Minibinder variants against 7,8-dihydroneopterin aldolase

The target is 7,8-dihydroneopterin aldolase: MIKVSLHGAEFFARHGYYPEEQILGNRFVVDIDAEFTPDDALHQDQLNNTINYEHLYLIAQQEMQVARQLLETVAQSIMDQLLAQFVYLEKLSVRVKKLNPPLGGVVAASSVTIIYQKPV

The starting binder is: QQALEEHVIANIREVVAEFEEDAEEIAGNPEYAAELRSVIDQMKEILSQDQEEIMKLAKQFPALFSAAIQAVNRARQ

Structure prediction before any mutation:
Amino acid sequence: MIKVSLHGAEFFARHGYYPEEQILGNRFVVDIDAEFTPDDALHQDQLNNTINYEHLYLIAQQEMQVARQLLETVAQSIMDQLLAQFVYLEKLSVRVKKLNPPLGGVVAASSVTIIYQKPV
Amino acid sequence: QQALEEHVIANIREVVAEFEEDAEEIAGNPEYAAELRSVIDQMKEILSQDQEEIMKLAKQFPALFSAAIQAVNRARQ
Repeated sequence: MIKVSLHGAEFFARHGYYPEEQILGNRFVVDIDAEFTPDDALHQDQLNNTINYEHLYLIAQQEMQVARQLLETVAQSIMDQLLAQFVYLEKLSVRVKKLNPPLGGVVAASSVTIIYQKPV
Repeated sequence: QQALEEHVIANIREVVAEFEEDAEEIAGNPEYAAELRSVIDQMKEILSQDQEEIMKLAKQFPALFSAAIQAVNRARQ
């Protein structure tokens, strides 16, 4: 089993429950961990049935362009795209983190993490 | 509402300040440093407006942020 990860992918996006957030935008950080069992092609420095971090980034980039009210919805949309394109995934973790969320105090970040695990 | 808008605008001003630090870091790559400074100047121009005007122009921030990040990343390669 191998894990391919995207860590700390930064986006400026307009996700948020409040209209002011959806108009002005904020910074977000996306982390993705994708776990799968590679076939024998790994020894040939090529992975025919793999995800590389470029795939993770491109999908995150696509989904971050569509403003959503809930971070859960954003994380789920990234999850859905990855599962649709890479049916061999055994475990997938998607975290969407909003930096400096407008909560009335000093908070460095708030986040949502969703996890998929292939049924036994 | 006004406190919420002020908070989010302050976050964007902080983003610009961080890009200014990045511009100093990558000064050895004058082409990418000039690209970053051009983006910084555009963001600052928007942020210099009244809050109502900032709200009208805010749709430009995602593309400006993306351009700034790309300039920094290319300079670091």

All structures and binding effects described here are computed predictions, and none has been measured.

1. The first swap puts aspartate in place of Lys59, a residue on the binder's helix 3 that only grazes the target's Arg14 and Ile23. Predicted binding is essentially unchanged, so the starting binder remains the parent sequence, the best design so far on which each step builds. Asp59 just brushes Arg14, and the binder's Glu14 gains a hydrogen bond to the target's Asn100. Position 59 is probably too peripheral for its charge to matter much.

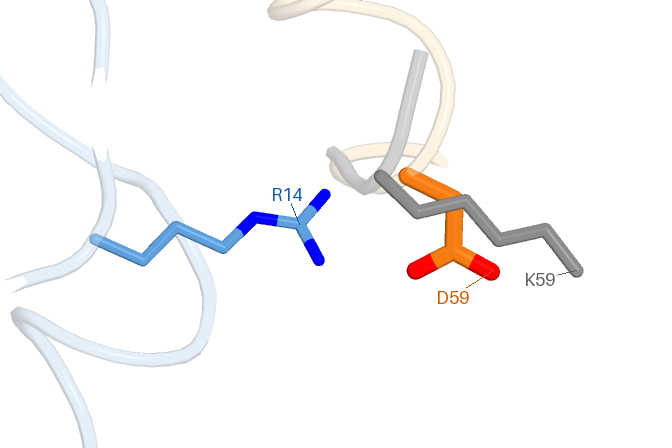
Aspartate in place of Lys59 near the target's Arg14, with the old side chain in gray, the new one in orange and target residues in blue. Each close-up shows one of several predicted models, with close polar atoms joined by dashes; a bond that most other predictions lack is treated as absent in the text.

2. Next is tyrosine in place of Phe65, whose ring on helix 3 lies against the target's Glu10, Phe11, Phe12 and Arg27. Predicted binding is improved, and Tyr65 joins the parent sequence. The ring still rests on Phe12 and Arg27, and the residue now hydrogen-bonds to Glu10. Tyrosine plausibly suits this patch of aromatic and charged side chains, though the new bond need not be the whole explanation.

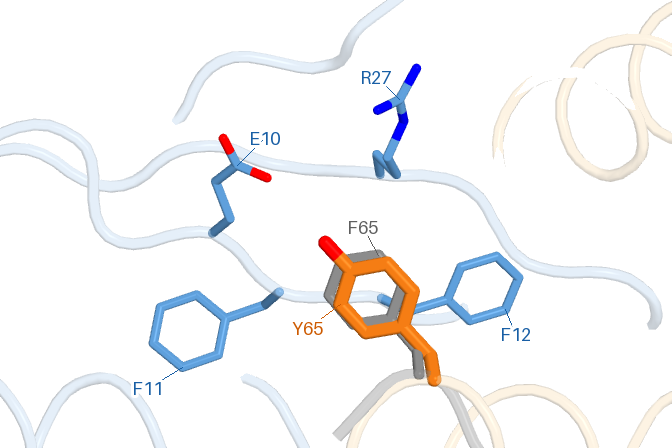
Tyrosine in place of Phe65, with the target's Glu10, Phe11, Phe12 and Arg27.

3. On the binder's helix 1, phenylalanine goes in place of Glu18, which forms a salt bridge with the target's Arg27. The variant is far inferior by the score and is dropped. Its bound structure cannot be modelled reliably, so the new contacts are unknown. Phenylalanine cannot form a salt bridge, which makes the lost charge pair a reasonable suspect.

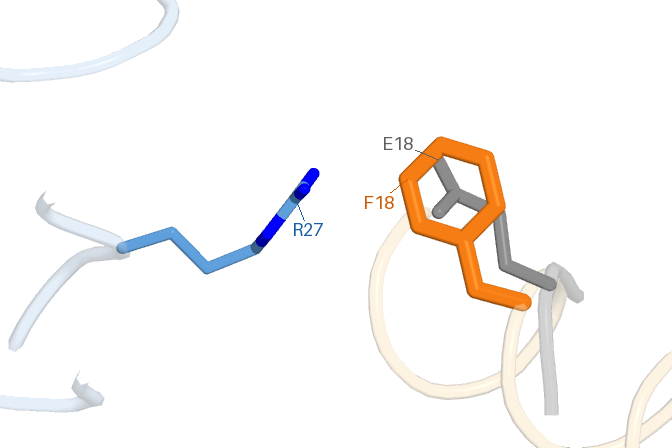
Phenylalanine in place of Glu18, with the target's Arg27.

4. This step puts isoleucine in place of Glu5, which sits on helix 1 against the target's Glu20, with the negative charges close together. The swap is expected to help, and the parent sequence now carries Ile5 and Tyr65. Isoleucine keeps the contact with Glu20, although the binder's Leu4 loses its own. The gain likely comes from removing repulsion while still covering that part of the target.

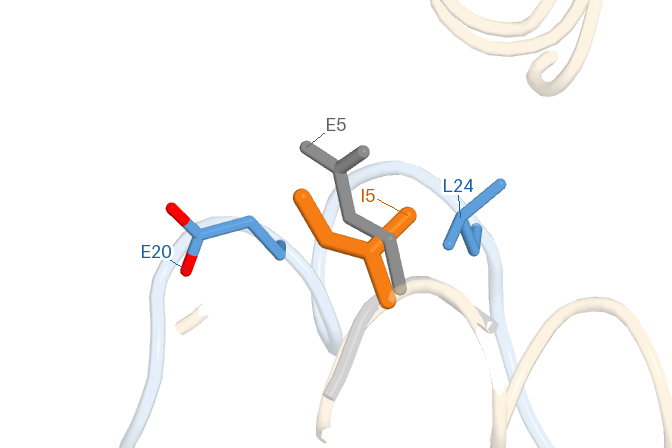
Isoleucine in place of Glu5, with the target's Glu20 and Leu24.

5. Methionine goes in place of Phe61, a helix 3 residue resting on the target's Phe12. Predicted binding is reduced, and the parent sequence stays as it is. Met61 touches the same ring, so the contacts alone do not explain the drop. A flexible chain may fit there less snugly than a rigid aromatic one.

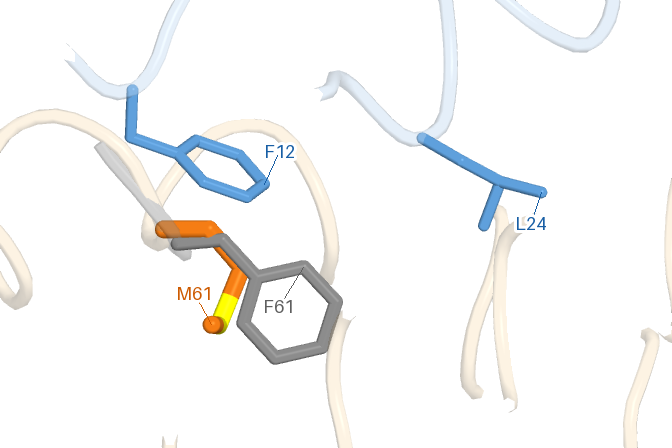
Methionine in place of Phe61, with the target's Phe12 and Leu24.

6. Here the swap is tryptophan in place of Val15, which leans from helix 1 onto the target's Arg27. It is expected to hurt badly and is not kept. Trp15 reaches the target's Phe12 and Asn26 as well as Arg27. The binder's Pro62 also meets the target's Arg14, and its Tyr65 hydrogen-bonds to Arg27. These added contacts do not account for the loss, but the indole may be too bulky for a space that suits valine.

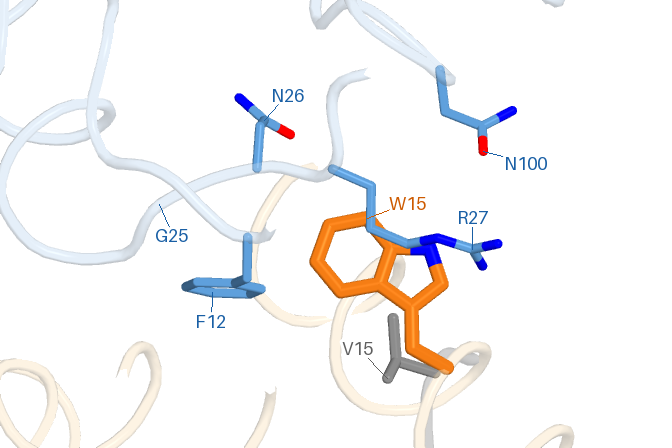
Tryptophan in place of Val15, with the target's Phe12, Gly25, Asn26, Arg27 and Asn100.

7. Two swaps come together: lysine in place of His7 and glutamate in place of Asp41. His7, on helix 1, hydrogen-bonds to the backbone of the target's Asn100 and lies against Pro101 and Pro102 in the same loop. Asp41, on helix 2, has no consistent target contact. Predicted binding is sharply reduced, and neither swap is kept. The binder docks differently, with Lys7 against the target's Glu20 and Glu41 still lacking a stable partner. Losing the hold on the loop is the likelier cause, but this step does not separate the swaps.

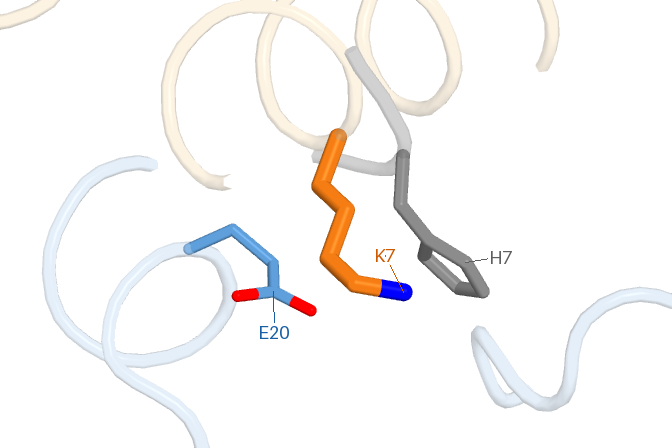
Lysine in place of His7, with the target's Glu20 and the old binder superimposed on the new pose.

8. Leucine now goes in place of His7, the binder's link to the Asn100 backbone and the prolines of that target loop. The result is inferior by the score, so histidine stays. Leu7 keeps only the Pro102 contact. Elsewhere, the binder's Gln1 loses its hydrogen bond to the target's Glu20, while its Pro62 picks up the target's Arg14. A leucine side chain cannot hydrogen-bond, which suggests that nonpolar contact alone is not enough here.

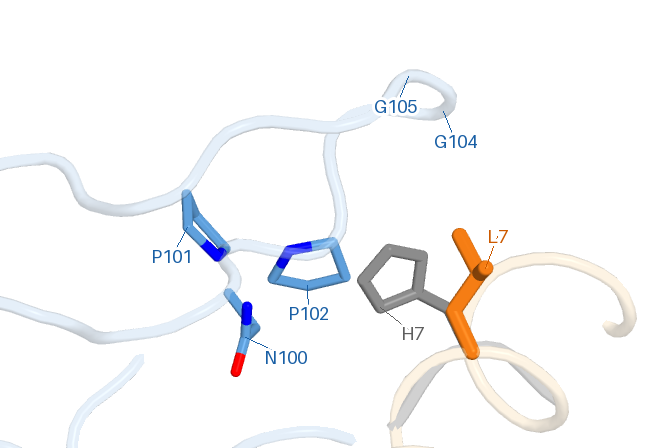
Leucine in place of His7, with the target's Asn100, Pro101, Pro102, Gly104 and Gly105.

9. On helix 3, alanine goes in place of Pro62, which sits against the target's Phe12. Predicted binding is about the same, and the parent sequence keeps proline. Ala62 hardly reaches Phe12, while the binder's Leu4 regains contact with the target's Glu20. The proline ring itself seems dispensable when its replacement is small.

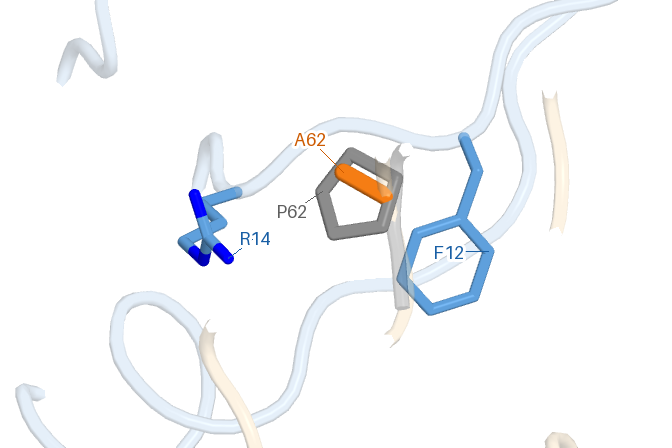
Alanine in place of Pro62, with the target's Phe12 and Arg14.

10. The next swap is tyrosine in place of Phe61, the helix 3 ring that meets the target's Phe12. Predicted binding is greatly reduced, and the swap is discarded. No dependable bound structure emerges, so any reason is tentative. The added hydroxyl may be hard to house in a nonpolar spot, where it would shed water without finding a partner.

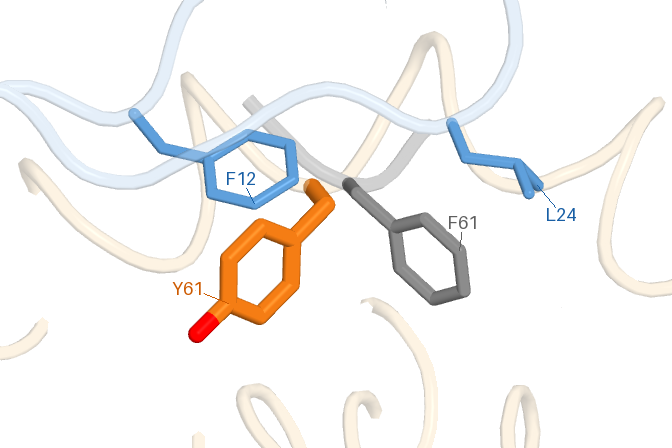
Tyrosine in place of Phe61, with the target's Phe12 and Leu24.

11. Isoleucine goes in place of Pro62, another binder neighbor of the target's Phe12. By the score this variant is far inferior, and proline remains. Ile62 contacts both Phe12 and Arg14 of the target, and the binder's Leu4 touches the target's Glu20, but the hydrogen bond from binder Tyr65 to target Glu10 is lost. Since alanine is tolerated, the larger branched side chain probably disturbs how helix 3 sits.

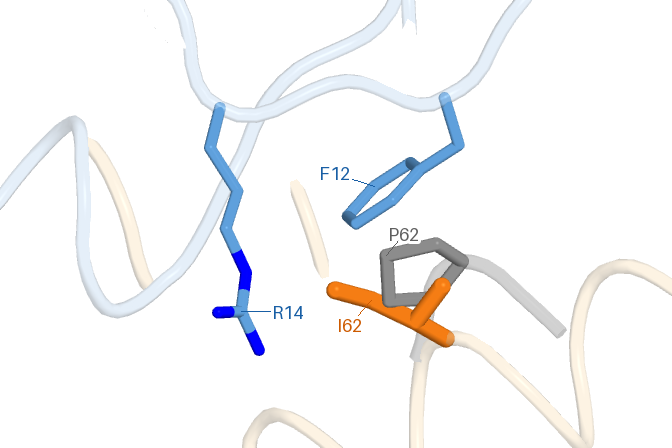
Isoleucine in place of Pro62, with the target's Phe12 and Arg14.

12. This step combines leucine in place of Ile9 with serine in place of Val15, both on helix 1. Ile9 touches the target's Leu24, and Val15 its Arg27. The pair is expected to hurt and is not carried forward. Leu9 still meets Leu24, Ser15 only skims Arg27, and the binder's Tyr65 gains a hydrogen bond to that arginine. Thinner packing at position 15 could be responsible, but so could the changed shape at position 9.

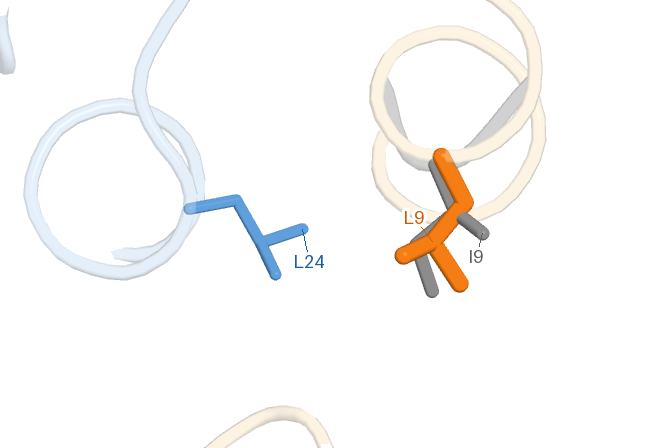
Leucine in place of Ile9, with the target's Leu24.

13. Helix 1 takes histidine in place of Asn11 and phenylalanine in place of Ile12. Asn11 hydrogen-bonds to the target's Asn100 backbone, while Ile12 lies against the target's Phe12 and Leu24. Predicted binding is strongly reduced, and both swaps are dropped. His11 hydrogen-bonds to the target's Arg27 and Asn100, and the new phenylalanine adds the target's Gly25 to the old contacts. Among other shifts, the binder's His7, Val8 and Ile9 lose the target's Pro101, Pro102 and Leu24, respectively. Extra bulk may be displacing helix 1, though neither swap can be blamed alone.

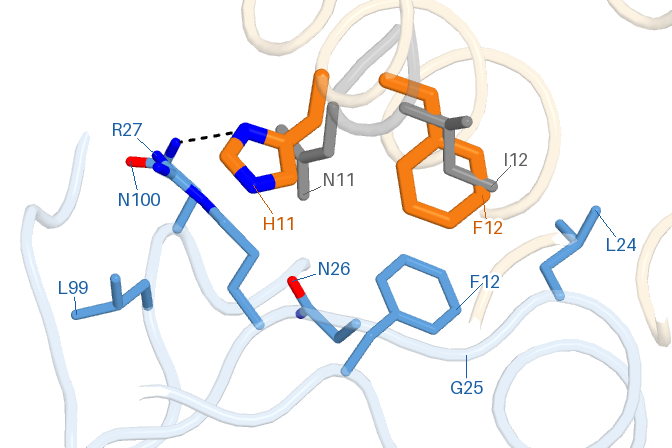
Phenylalanine in place of Ile12 and histidine in place of Asn11, with target residues including Phe12, Leu24, Arg27 and Asn100.

14. Glycine in place of Val8 on helix 1 comes with methionine in place of Phe61 on helix 3. Val8 contacts the target's Leu24 and Pro102, and Phe61 its Phe12. The combination is superior by the score, so Gly8 and Met61 join Ile5 and Tyr65 in the parent sequence. Gly8 scarcely reaches Leu24, and Met61 stays on Phe12. The binder's Leu4, Ile5 and His7 gain packing against the target's Glu20, Leu24 and Asn100, respectively. In exchange, its Asn11 loses the bond to the Asn100 backbone, Ile12 leaves Leu24, and Met55 leaves Glu20. Met61 alone reduces predicted binding on the same parent sequence in step 5, so the gain points to Gly8, at least alongside Met61. Removing the side chain may let the start of helix 1 settle more closely.

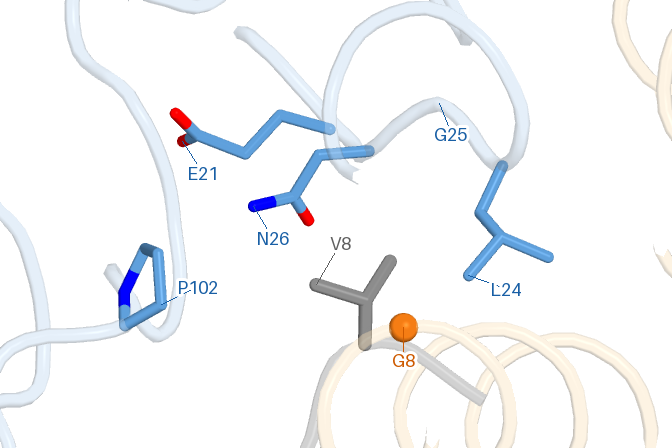
Glycine in place of Val8, with the target's Glu21, Leu24, Gly25, Asn26 and Pro102.

15. Glutamate goes in place of Tyr65, which hydrogen-bonds to the target's Glu10 and covers that residue, Phe11, Phe12 and Arg27. This is expected to hurt severely, and tyrosine is retained. Glu65 packs only against Phe12 and brings its negative charge close to Glu10. Lost ring contacts and new repulsion probably both contribute.

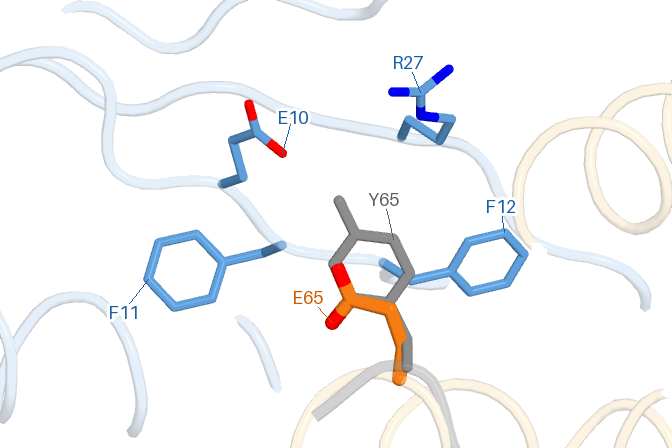
Glutamate in place of Tyr65, with the target's Glu10, Phe11, Phe12 and Arg27.

16. This swap is asparagine in place of His7, which lies along the target's Asn100, Pro101 and Pro102 and hydrogen-bonds to the Asn100 backbone. Predicted binding is effectively unchanged, and the parent sequence keeps histidine. Asn7 preserves the backbone bond and the Pro102 contact, while the binder's Glu18 comes near the like-charged Glu10 of the target. Taken with the leucine and lysine variants, this suggests that the hydrogen bond matters more than the ring.

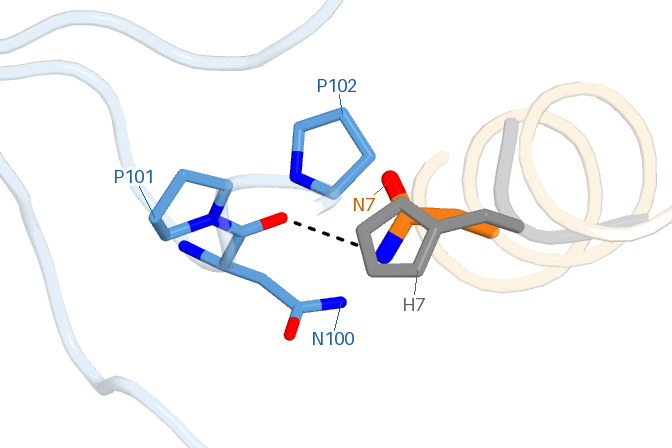
Asparagine in place of His7, with the target's Asn100, Pro101 and Pro102.

17. Leucine goes in place of Ala58, a helix 3 residue touching the target's Leu24. The variant is far inferior by the score and is set aside. Leu58 still meets Leu24, and the backbones of binder residues 58 and 59 hydrogen-bond to the target's Arg14. Helix 1 changes too: Asn11 trades its bond to the target's Asn26 for the Asn100 backbone, and Glu14 also bonds to Asn100, while Ile5 and His7 lose their packing on Leu24 and Asn100. The larger side chain may tilt the binder out of its close fit.

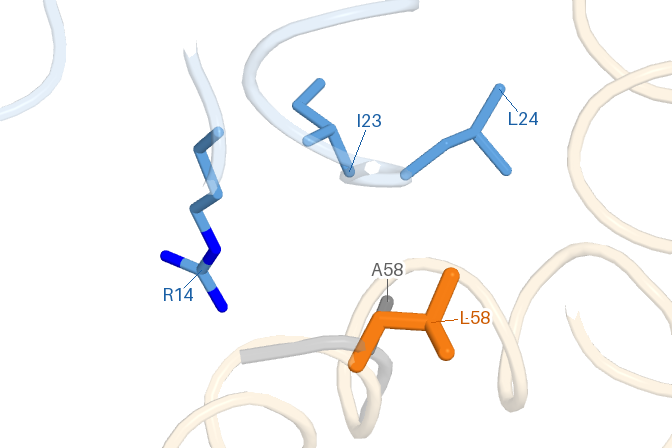
Leucine in place of Ala58, with the target's Arg14, Ile23 and Leu24.

18. Phenylalanine goes in place of Tyr65, which bonds to the target's Glu10 and rests on it along with Phe11, Phe12 and Arg27. Predicted binding is about level, so Tyr65 stays. Phe65 keeps the packing on Glu10, Phe11 and Phe12 but lacks the hydrogen bond and the Arg27 contact. The ring thus looks like the main requirement, and the hydroxyl's advantage in step 2 may depend on the surrounding sequence.

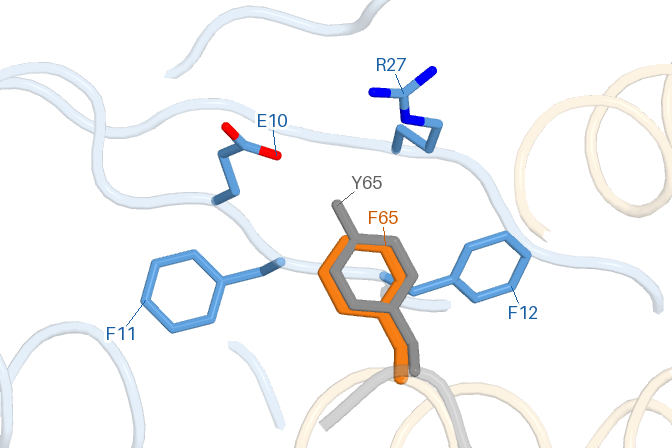
Phenylalanine in place of Tyr65, with the target's Glu10, Phe11, Phe12 and Arg27.

19. This step pairs glutamate in place of Gln1 with tyrosine in place of Asn11. Gln1, at the binder's N-terminus, touches the target's Glu20, and Asn11 hydrogen-bonds to the target's Asn26 and Asn100. Predicted binding is heavily reduced, and neither swap is kept. Glu1 sets a negative charge beside Glu20. Tyr11 spreads over the target's Phe12, Asn26, Arg27, Leu99 and Asn100, bonding to the backbones of Arg27 and Leu99. Repulsion, crowding or both could explain the result.

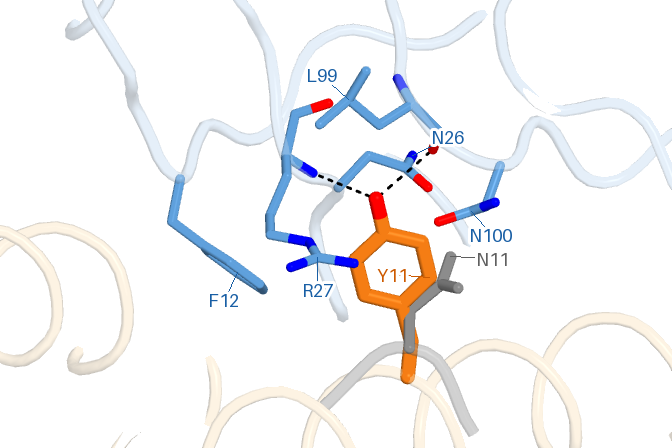
Tyrosine in place of Asn11, with the target's Phe12, Asn26, Arg27, Leu99 and Asn100.

The best design overall is the one from step 14, carrying Ile5, Gly8, Met61 and Tyr65. It is far superior to the starting binder by the score, and its interface is predicted with confidence.

Its sequence is: QQALIEHGIANIREVVAEFEEDAEEIAGNPEYAAELRSVIDQMKEILSQDQEEIMKLAKQMPALYSAAIQAVNRARQ

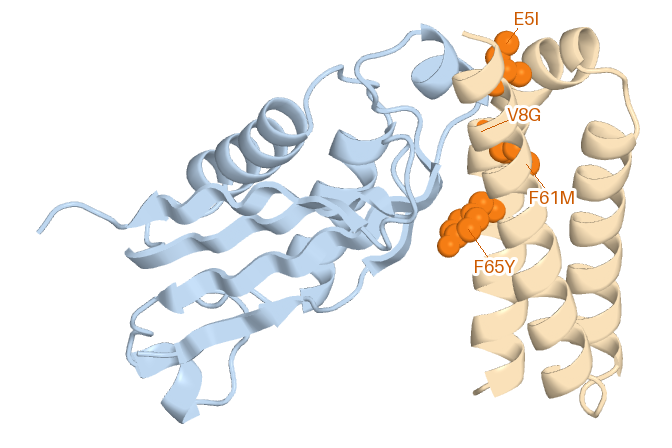
The whole final complex, with the target in pale blue, the binder in pale orange and the side chains that differ from the start as orange spheres.

The predictions favor a binder that covers the target's Phe12 and Leu24 with closely fitting nonpolar side chains. Binder residues Ile12, Val15, Met61, Pro62 and Tyr65 surround Phe12, while Ile5, Met55 and Ala58 meet Leu24. Position 65 does best with an aromatic ring, positions 58 and 62 with small residues, and position 15 with a compact one such as valine. Glycine is favored at position 8, where it is tested only alongside Met61. At position 61, phenylalanine beats methionine in the direct comparison, even though the best design carries methionine.

Around that core, the predictions favor a side chain at binder position 7, histidine or asparagine, that can hydrogen-bond to the target's Asn100 backbone. They also favor glutamate at position 18 to pair with the target's Arg27, and an uncharged residue such as isoleucine at position 5. Keeping asparagine at position 11 looks prudent, although its replacements appear only in paired swaps. The predictions count against acidic side chains pressed against the target's Glu10 or Glu20, tyrosine at position 61, and added bulk at positions 15, 58 and 62, even when that bulk brings new contacts.